Client: The target is the arabinose 5-phosphate isomerase KdsD from Burkholderiales, possibly just one domain: MGRRLLTHVRDVMRRGVDVPQVAQDVSSVALMREMSAKGLGCSAVVNASGELVGIFTDGDLRRCVEAGVDLRSRTAQDVMHARPLTIKPDLLAVAAARMMEEHGITAVLVADDNQRLQGVVHIRDLMRAKVI
My starting antibody Fv is: VH: QVQLVESGGGVVQPGRSLRLSCAASGFLLLPNDIHWVRQAPGKGLEWVAVIWSSEGKTSYIESVKGRFTISRDNSKNTLYLQMNSLRVEDTAVYYCALELSPGSDSGLNWGQGTLVTVSS VL: DVVMTQSPLSLAVTLGQPASISCRSTQSPKDNGWQRYRNWFQQRPGQSPRRLIYKDSKRFSGVPDRFSGSESGTDFTLKISRVEAEDVGLYYCMQDGPTSWTFGQGTKVEIK

Computed backbone of the complex, before any changes:
């Protein structure tokens, strides 16, 4: 609680190679490998110009399996949710916690005003930083 | 080839119910947030409801809360709108529509809609 | 409550001349870290609405380049550089959001 008022998203977010991401044209298999490798239950999807265009989560994967979707024949673009929720790095980290609770999600992608992926905040990061 | 087709409209008396369907073909409905929009005769467009791709997340315009229920069956690639306690002011053509994305340049526009007429 | 004010509500234009339609929202497109997109739709007489502009300024597939969208703050504008006879109809702006979409009242475009 004591750090909550002064902690910003950029102070707790994961960066660089620790951010799960794939290009939109990769196979769903490659997407799932990236999700597994980073261990956050999600992956960002970016287009050829480097803009953030989507997200795919463990929940999305479960829903695909339940609906009988053949993931082997599809790309990240085919299965991604095309309106990823994002938060700006300059906001207070408690705002990320509110977004997670409001939307029932455990990770939030961090993007700038130009839709460039900057990082990701997972609920465990907020707990470690004592934001929640 | 990629399309959304609305159905289930008709003429009903006030207080009755109808269920609208929206069938998607040529693409997966599952990853999309899907909306119902309506247009009363001679009037503008009015947003009605959304169901998010994530489970159980819905939102409605205030005038239909408690009366309308949006739902989806991902295995059938189909969206539904259950309309109960219908009122004369619910008379409209109903359209289903996708949340826009950078990849939606496939030419998918709104369908023809389905007409719901509520009259005594 | 988000209010979308569209102007003008009616517009009579000479063939080949430019036309401009504006919308103003009471809701900022970038409030609290949420990014809202602004959209434009065309409805020709007797037809369903079709998309013209999405993500503030991008033309939808098959839309002629005489249509353009721009935005500044809570205002956004559709321009038609040279009005053609097929451009007659109703035009709607829309701003999306995390829980709903909000449409403008519509603008009727006619040839005078």
């Amino acid at each position: 609680m004591g750090r909550r008022l002064l902690t910003h998203v950029r102070d707790v977010m994961r960066r660089g190679v620790d951010v799960p991401q794939v290009a939109q044209d990769v196979s769903s298999v490659a997407l799932m490998r990236e999700m597994s490798a980073k261990g956050l239950g999600c992956s960002a999807v970016v287009n050829a110009s480097g803009e953030l265009v989507g997200i795919f989560t463990d929940g999305d994967l479960r829903r695909c399996v339940e609906a009988g979707v053949d993931l082997r024949s599809r790309t990240a673009q085919d299965v991604m949710h095309a309106r990823p929720l994002t938060i700006k790095p300059d906001l207070l980290a408690v705002a990320a916690a509110r977004m997670m609770e409001e939307h029932g999600i455990t990770a939030v992608l961090v993007a700038d005003d130009n839709q460039r992926l900057q990082g990701v905040v997972h609920i465990r990061d907020l707990m470690r930083a004592k934001v929640i | 080839q990629v399309q959304l087709v609305e159905s289930g409209g008709g003429v009903v008396q006030p207080g009755r119910s109808l269920r609208l369907s929206c069938a998607a073909s040529g693409f997966l409905l599952l990853p999309n947030d899907i909306h119902w929009v309506r247009q009363a005769p001679g009037k503008g467009l009015e947003w009605v409801a959304v169901i998010w791709s994530s489970e159980g997340k819905t939102s409605y315009i205030e005038s239909v809360k408690g009366r309308f229920t949006i739902s989806r069956d991902n295995s059938k690639n189909t969206l539904y709108l259950q309309m109960n306690s219908l009122r004369v002011e619910d008379t409209a053509v109903y359209y289903c529509a996708l949340e826009l994305s950078p990849g939606s340049d496939s030419g998918l526009n709104w369908g023809q809609g389905t007409l719901v007429t509520v009259s005594s | 409550d988000v209010v979308m004010t569209q102007s003008p509500l009616s517009l009579a234009v000479t063939l080949g001349q430019p036309a401009s339609i504006s919308c103003r929202s009471t809701q900022s497109p970038k409030d609290n870290g949420w990014q809202r997109y602004r959209n434009w739709f065309q409805q020709r007489p007797g037809q369903s609405p079709r998309r013209l502009i999405y993500k503030d300024s991008k033309r939808f597939s098959g839309v002629p380049d005489r249509f353009s969208g721009s935005e500044s703050g809570t205002d956004f504008t559709l321009k038609i550089s040279r009005v053609e006879a097929e451009d007659v109809g109703l035009y709607y702006c829309m701003q999306d959001g995390p829980t709903s979409w909000t449409f403008g009242q519509g603008t009727k475009v006619e040839i005078k």
Where do they meet?

Consultant: Around the target's Val79, His81 and Arg83. VH Pro31 rests on Val79, VH Asp33 hydrogen-bonds to His81, and VH Glu99 and VL Asp96 form salt bridges with Arg83. All structures and binding outcomes here are computed, with no experiment behind them. Numbering is sequential along each chain; binder residues carry VH or VL, and the rest are the target's.

Client: Does it bind better with asparagine in place of VH Ser53, tyrosine in place of VH Glu55 and aspartate in place of VL Tyr37?

Consultant: No, it is predicted to be far worse, with no reliable pose. Losing VH Glu55's salt bridge to Arg62 or VL Tyr37's packing against Arg83 may contribute.

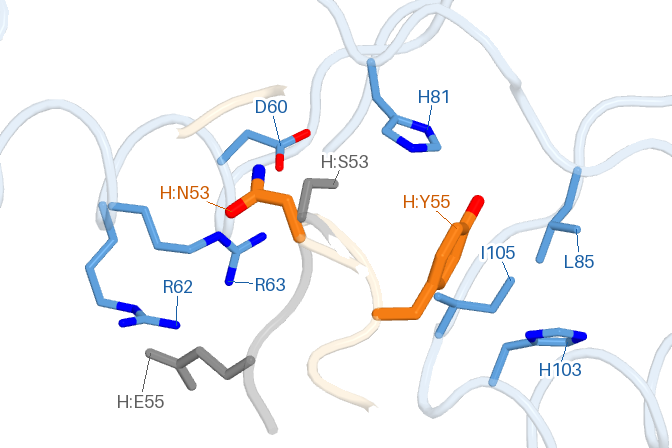
Tyrosine at VH 55 and asparagine at VH 53, overlaid on the earlier pose near Arg62, Arg63 and His81, with old side chains gray, new ones orange and target residues blue. These views use one predicted model apiece and draw its polar contacts as dashes; only those that persist from model to model count as bonds in the text.

Client: With glutamine in place of VH Asn32, arginine in place of VH Ser54 and threonine in place of VH Leu100, how does binding compare?

Consultant: Predicted binding improves, and all three mutations carry forward. The old residues contributed little contact. In a shifted pose, VH Gln32 hydrogen-bonds to the backbone of Met80 and Ala82, and VH Thr100 to that of Ala82, suggesting that exposed backbone here welcomes polar partners. VH Arg54 pairs with Asp60, though close to the positive Arg63.

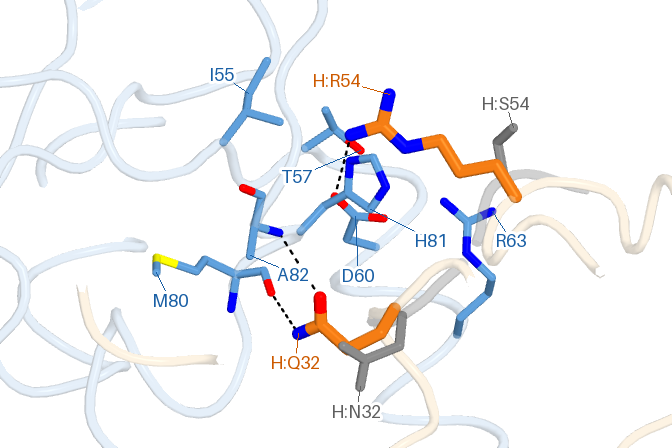
Arginine at VH 54 and glutamine at VH 32, with Asp60, Arg63, Met80 and Ala82.

Client: Should I expect a boost from leucine in place of VH Pro31, glycine in place of VH Asp33 and asparagine in place of VL Asp96?

Consultant: No, expect a steep decline. VH Leu31 keeps Val79 but loses Met80, glycine gives up the His81 hydrogen bond, and neutral VL Asn96 cannot keep the Arg83 salt bridge. The pose also moves.

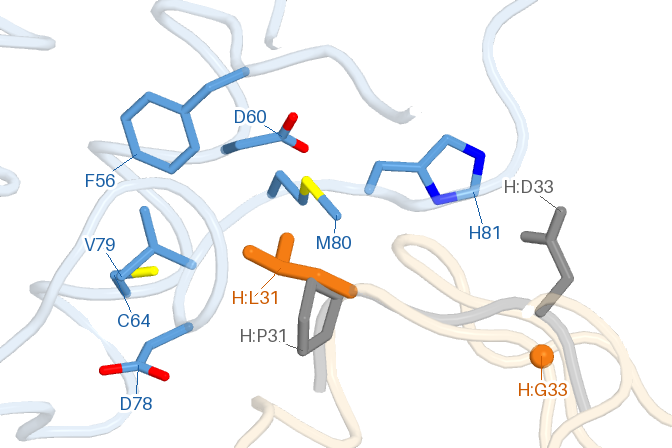
Leucine at VH 31 and glycine at VH 33, with Val79, Met80 and His81.

Client: Is binding better with glutamate in place of VH Leu28, tyrosine in place of VH Thr100 and leucine in place of VL Gly33?

Consultant: No, the prediction is much worse, without a dependable pose. VH Leu28's packing on Arg74 and VH Thr100's bond to Ala82 are at stake, but the cause is unresolved.

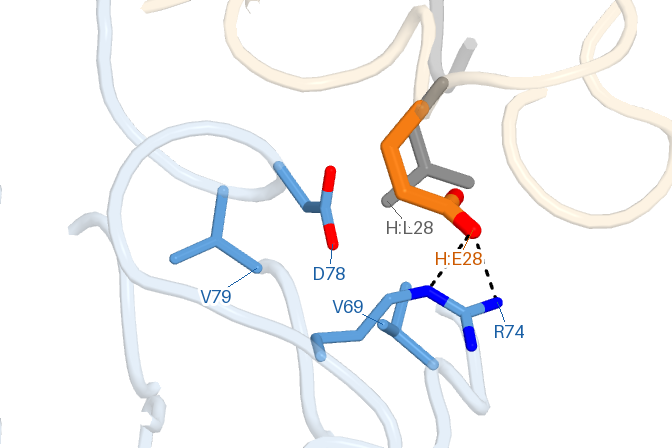
Glutamate at VH 28, with Val69 and Arg74.

Client: How does the binder fare with glutamate in place of VH Asp33, phenylalanine in place of VH Ser53, isoleucine in place of VH Glu99 and phenylalanine in place of VL Tyr37?

Consultant: Far below the best design so far in predicted binding, and its placement is uncertain. Isoleucine lacks the charge that paired with Arg83, and VL Phe37 lacks the hydroxyl that presumably bonded to Gln115.

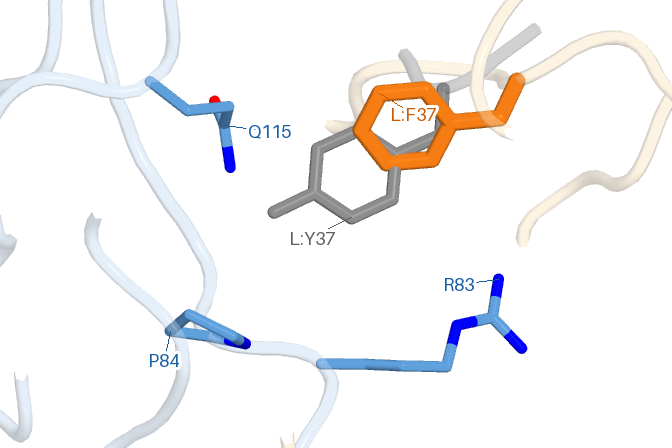
Phenylalanine at VL 37, with Arg83 and Gln115.

Client: Should I expect gains from glycine in place of VH Asp33, aspartate in place of VH Gly103, and arginine in place of both VH Ser104 and VL Tyr37?

Consultant: No, expect a large drop. VH Asp103 gains hydrogen bonds to Gln24 and Asn47, and VH Arg104 a salt bridge to Asp78. But VL Arg37 puts positive charge beside Arg83, and the shifted binder loses its bonds to His81, Met80 and Ala82. Peripheral gains apparently cannot replace central ones.

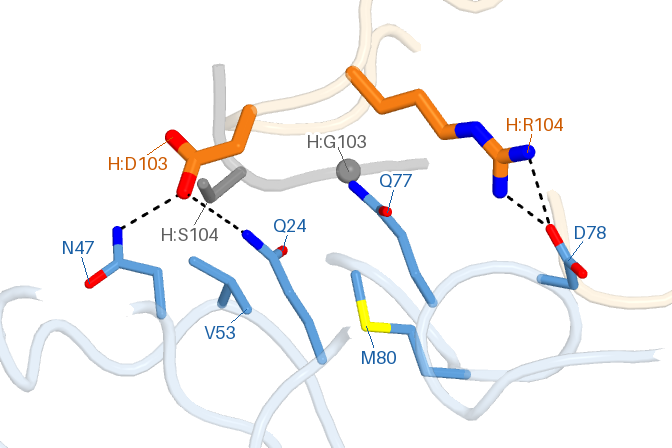
Aspartate at VH 103 and arginine at VH 104, with Gln24, Asn47 and Asp78.

Client: Does it bind better with tyrosine in place of VH Thr100, lysine in place of VL Asp56, and glutamate in place of both VL Tyr37 and VL Asp96?

Consultant: No, it is modelled as far worse. VL Glu96 preserves the Arg83 salt bridge, but VL Glu37 only grazes that arginine, and VL Lys56 approaches the like-charged Lys88. Both hydrogen bonds to Ala82 disappear.

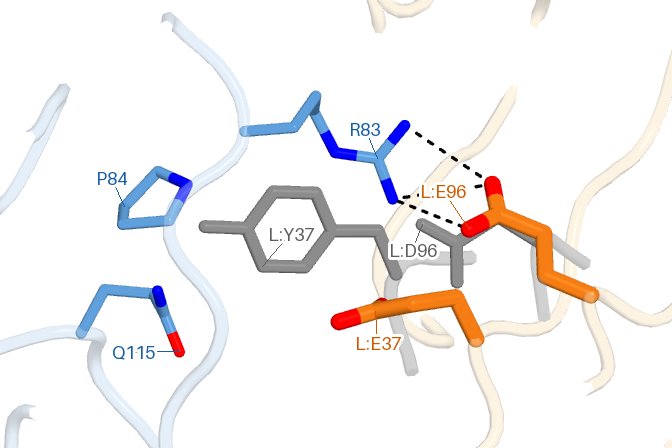
Glutamate at VL 37 and VL 96, with Arg83 and Gln115.

Client: Where does binding stand with phenylalanine in place of VH Leu28, histidine in place of VH Thr100 and glutamine in place of VH Ser104?

Consultant: Much lower, by prediction. VH Phe28 trades Arg74 for Val69, and VH Gln104 loses serine's bond to Gln24. VH His100 leans on Ala82 without bonding, and VH Gln32 loses its bond there too. A ring may be too bulky at VH 100.

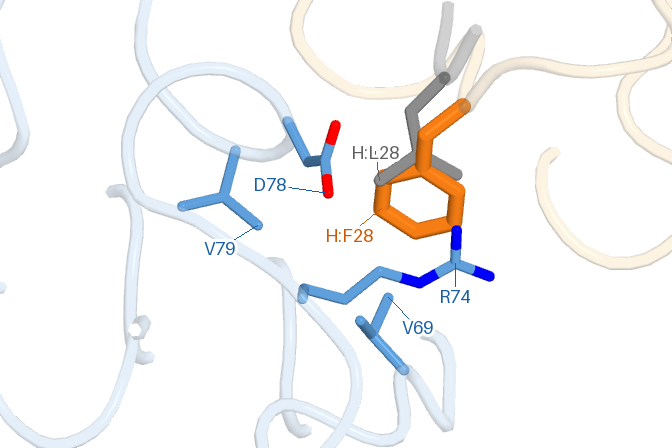
Phenylalanine at VH 28, with Val69 and Arg74.

Client: Should I expect a boost from valine in place of both VH Leu30 and VH Ser53, and asparagine in place of both VH Pro31 and VH Ser101?

Consultant: Yes, a boost is predicted, and this becomes the best design so far. The valines turn glancing contacts into packing, VH Val30 against Arg63 and Cys64, VH Val53 against Arg63 and His81. Where proline only packed, VH Asn31 hydrogen-bonds to Arg63 and the backbone of Asp60 and Val79, as an amide that both donates and accepts can. VH Asn101 still just brushes Ala82. No single mutation can take the credit.

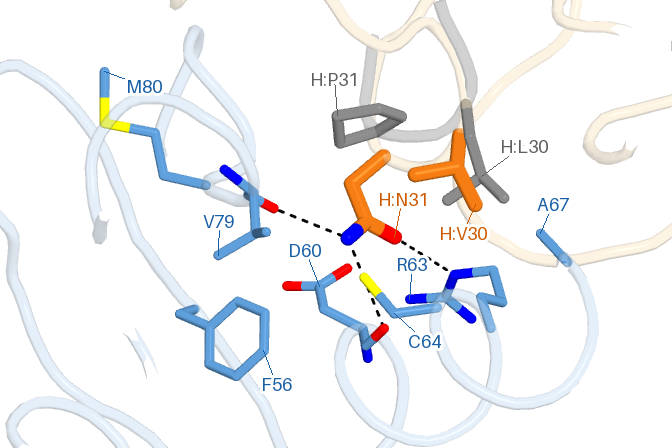
Asparagine at VH 31 and valine at VH 30, with Asp60, Arg63, Cys64 and Val79.

Client: Is binding stronger with glutamine in place of VH Leu28, tyrosine in place of VH Val30, arginine in place of VH Asn31 and tyrosine in place of VH Arg54?

Consultant: No, it is predicted to be far weaker, and no convincing pose emerges. Larger residues may not fit where VH Val30 and VH Asn31 met Arg63. VH Arg54, by now only skimming Ile105, had little contact to lose.

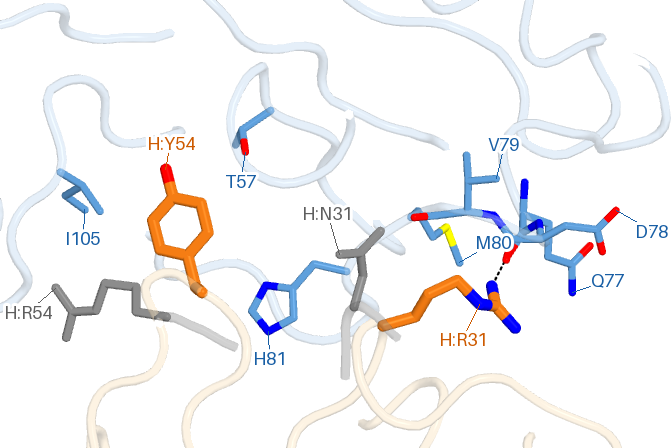
Arginine at VH 31 and tyrosine at VH 54, with Val79, His81 and Ile105.

Client: How does it compare with tyrosine in place of VL Asn32, glutamine in place of VL Lys58 and leucine in place of VL Pro98?

Consultant: Computed binding is worse. VL Tyr32 exchanges Arg98 for Ala95 and Met99, while VL Leu98 stays marginal. Neutral VL Gln58 forfeits the Glu51 salt bridge, a plausible cost.

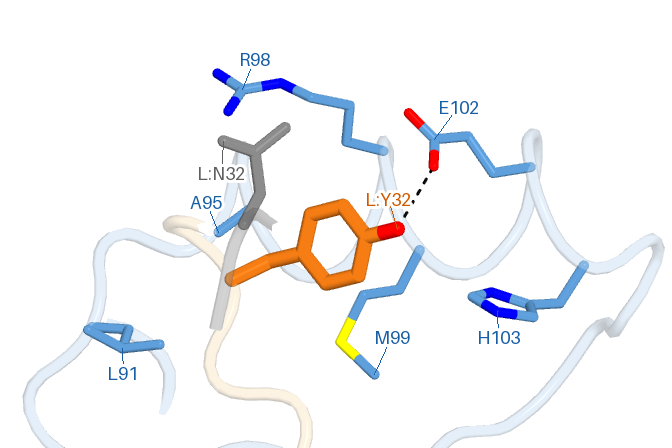
Tyrosine at VL 32, with Ala95, Arg98 and Met99.

Client: Should I expect improvement from leucine in place of VH Gln32, tyrosine in place of VL Trp34 and phenylalanine in place of VL Lys55?

Consultant: No, expect a decline. Leucine's side chain cannot hydrogen-bond to Met80 and Ala82. VL Tyr34 bonds to Glu102 but abandons tryptophan's packing on Arg83 and Leu85. VL Phe55's new contact with Gln115 seemingly falls short of compensating.

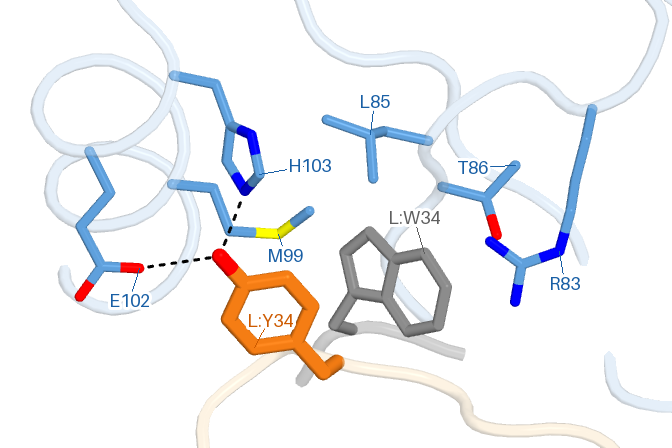
Tyrosine at VL 34, with Arg83, Leu85 and Glu102.

Client: Does it bind better with aspartate in place of VH Asn31, glycine in place of VH Arg54 and lysine in place of VL Gly33?

Consultant: No, the prediction is far worse, with no settled pose. Aspartate matches asparagine's size but cannot donate to backbone carbonyls, and might repel Asp60. The other mutations, at sites of slight contact, could also matter.

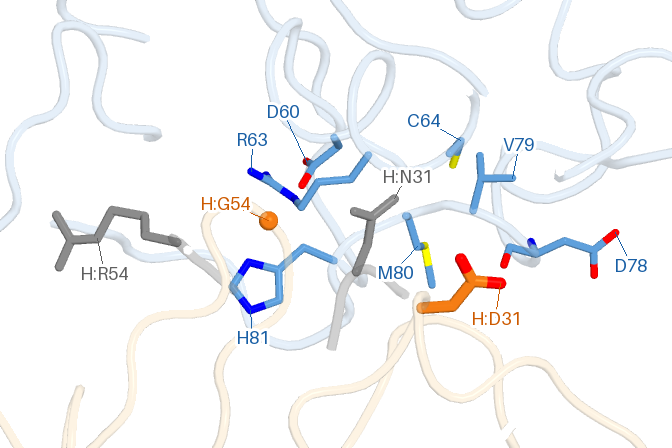
Aspartate at VH 31 and glycine at VH 54, overlaid on the earlier pose near Asp60, Arg63 and Val79.

Client: How does binding change with isoleucine in place of VH Asn31, asparagine in place of VH Gln32, phenylalanine in place of VH Pro102 and glutamate in place of VL Asn32?

Consultant: It is predicted to fall sharply. VH Ile31 packs well and bonds to His81 through its backbone, but loses asparagine's hydrogen bonds. The shorter VH Asn32 reaches Ala82 but not Met80, and VL Glu32 slips from Arg98. Although VH Phe102 adds Gln77 and Ala82 contacts, packing seems a poor substitute here.

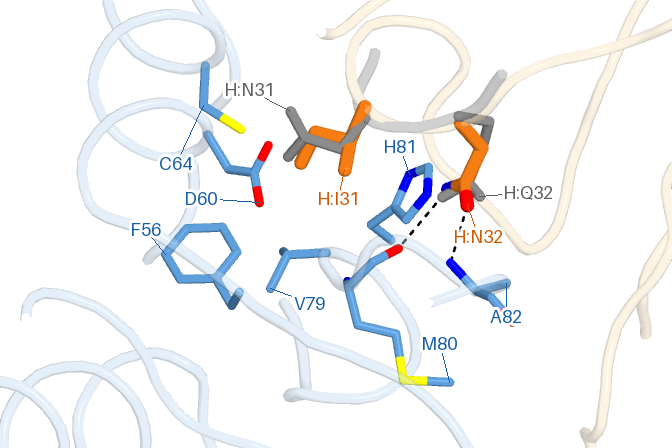
Isoleucine at VH 31 and asparagine at VH 32, with Asp60, Val79, Met80 and Ala82.

Client: Should I expect a gain from phenylalanine in place of VH Leu28, glutamine in place of VL Asn32, proline in place of VL Lys58 and valine in place of VL Pro98?

Consultant: No, expect weaker binding. VH Phe28 keeps leucine's partners, Val69 and Arg74, but none of the new VL residues holds a contact. The Glu51 salt bridge and Arg98 packing go, along with several VL contacts to Arg83.

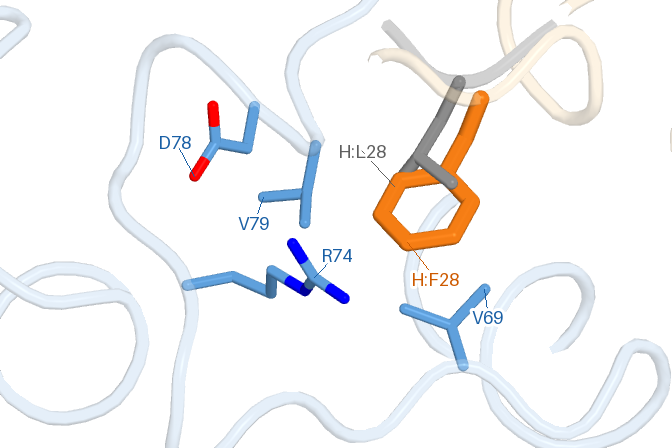
Phenylalanine at VH 28, with Val69 and Arg74.

Client: Is it better with phenylalanine in place of both VH Arg54 and VL Tyr37, arginine in place of VH Glu99 and alanine in place of VL Pro98?

Consultant: No, modelled binding is much worse. VH Arg99 turns a salt bridge with Arg83 into likely repulsion. Neither phenylalanine holds a contact, so tyrosine's grip on Arg83 and Gln115 is lost, and VL Ala98 contributes little.

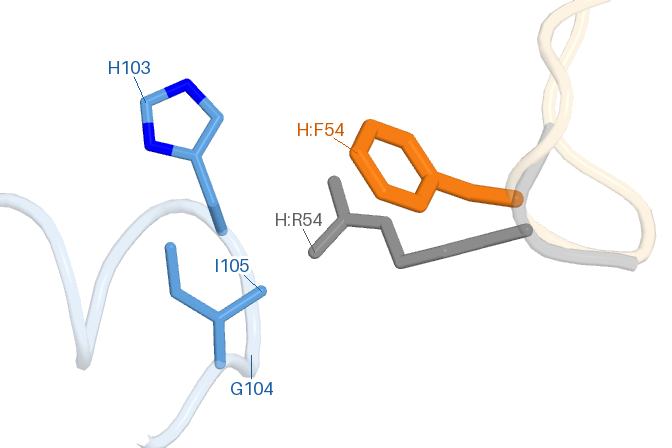
Phenylalanine at VH 54, with His103 and Ile105.

Client: How does it compare with arginine in place of VH Asn31, leucine in place of VH Pro102 and glutamate in place of VH Asp105?

Consultant: Predicted binding is far poorer, with no trustworthy pose. Arginine may crowd or repel Arg63 where asparagine bonded to it, and VH Pro102's fit against Met80 may suffer too.

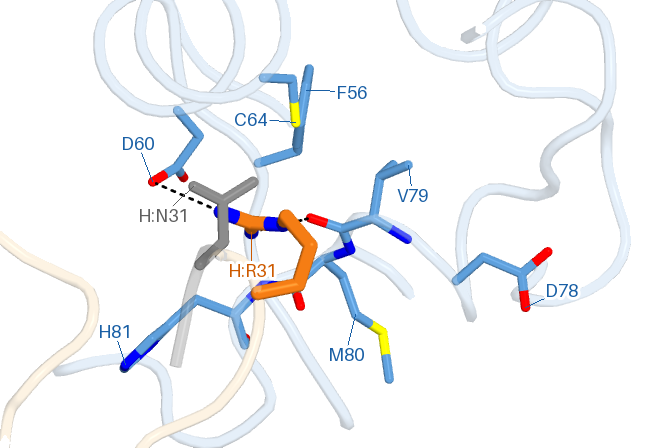
Arginine at VH 31, with Asp60, Val79 and Met80.

Client: Which design is best overall?

Consultant: The variant combining VH Val30, Asn31, Gln32, Val53, Arg54, Thr100 and Asn101, with VL unchanged. It is predicted to bind far better than the start, through a confidently modelled interface: VH: QVQLVESGGGVVQPGRSLRLSCAASGFLLVNQDIHWVRQAPGKGLEWVAVIWVREGKTSYIESVKGRFTISRDNSKNTLYLQMNSLRVEDTAVYYCALETNPGSDSGLNWGQGTLVTVSS VL: DVVMTQSPLSLAVTLGQPASISCRSTQSPKDNGWQRYRNWFQQRPGQSPRRLIYKDSKRFSGVPDRFSGSESGTDFTLKISRVEAEDVGLYYCMQDGPTSWTFGQGTKVEIK

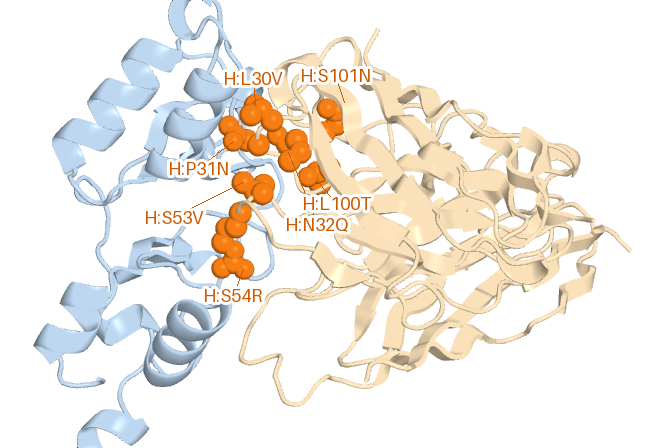
The final complex, target pale blue and binder pale orange, with side chains that differ from the start as orange spheres.

Client: What does this target want from a binder?

Consultant: Since the mutations come in groups, individual preferences are inferences. The predictions favor neutral hydrogen-bonding side chains, VH Asn31, Gln32 and Thr100, against the backbone of Asp60, Val79, Met80 and Ala82, with VH Asp33 holding His81. They favor compact hydrophobic residues at VH 30 and 53 beside Arg63. Arg83 suits acidic partners at VH 99 and VL 96, flanked by aromatic VL Trp34 and Tyr37, while Glu51 suits VL Lys58. They disfavor positive charge beside Arg83, rings at VH 100, charged or hydrophobic replacements for VH Asn31, and trading central hydrogen bonds for extra packing or peripheral contacts.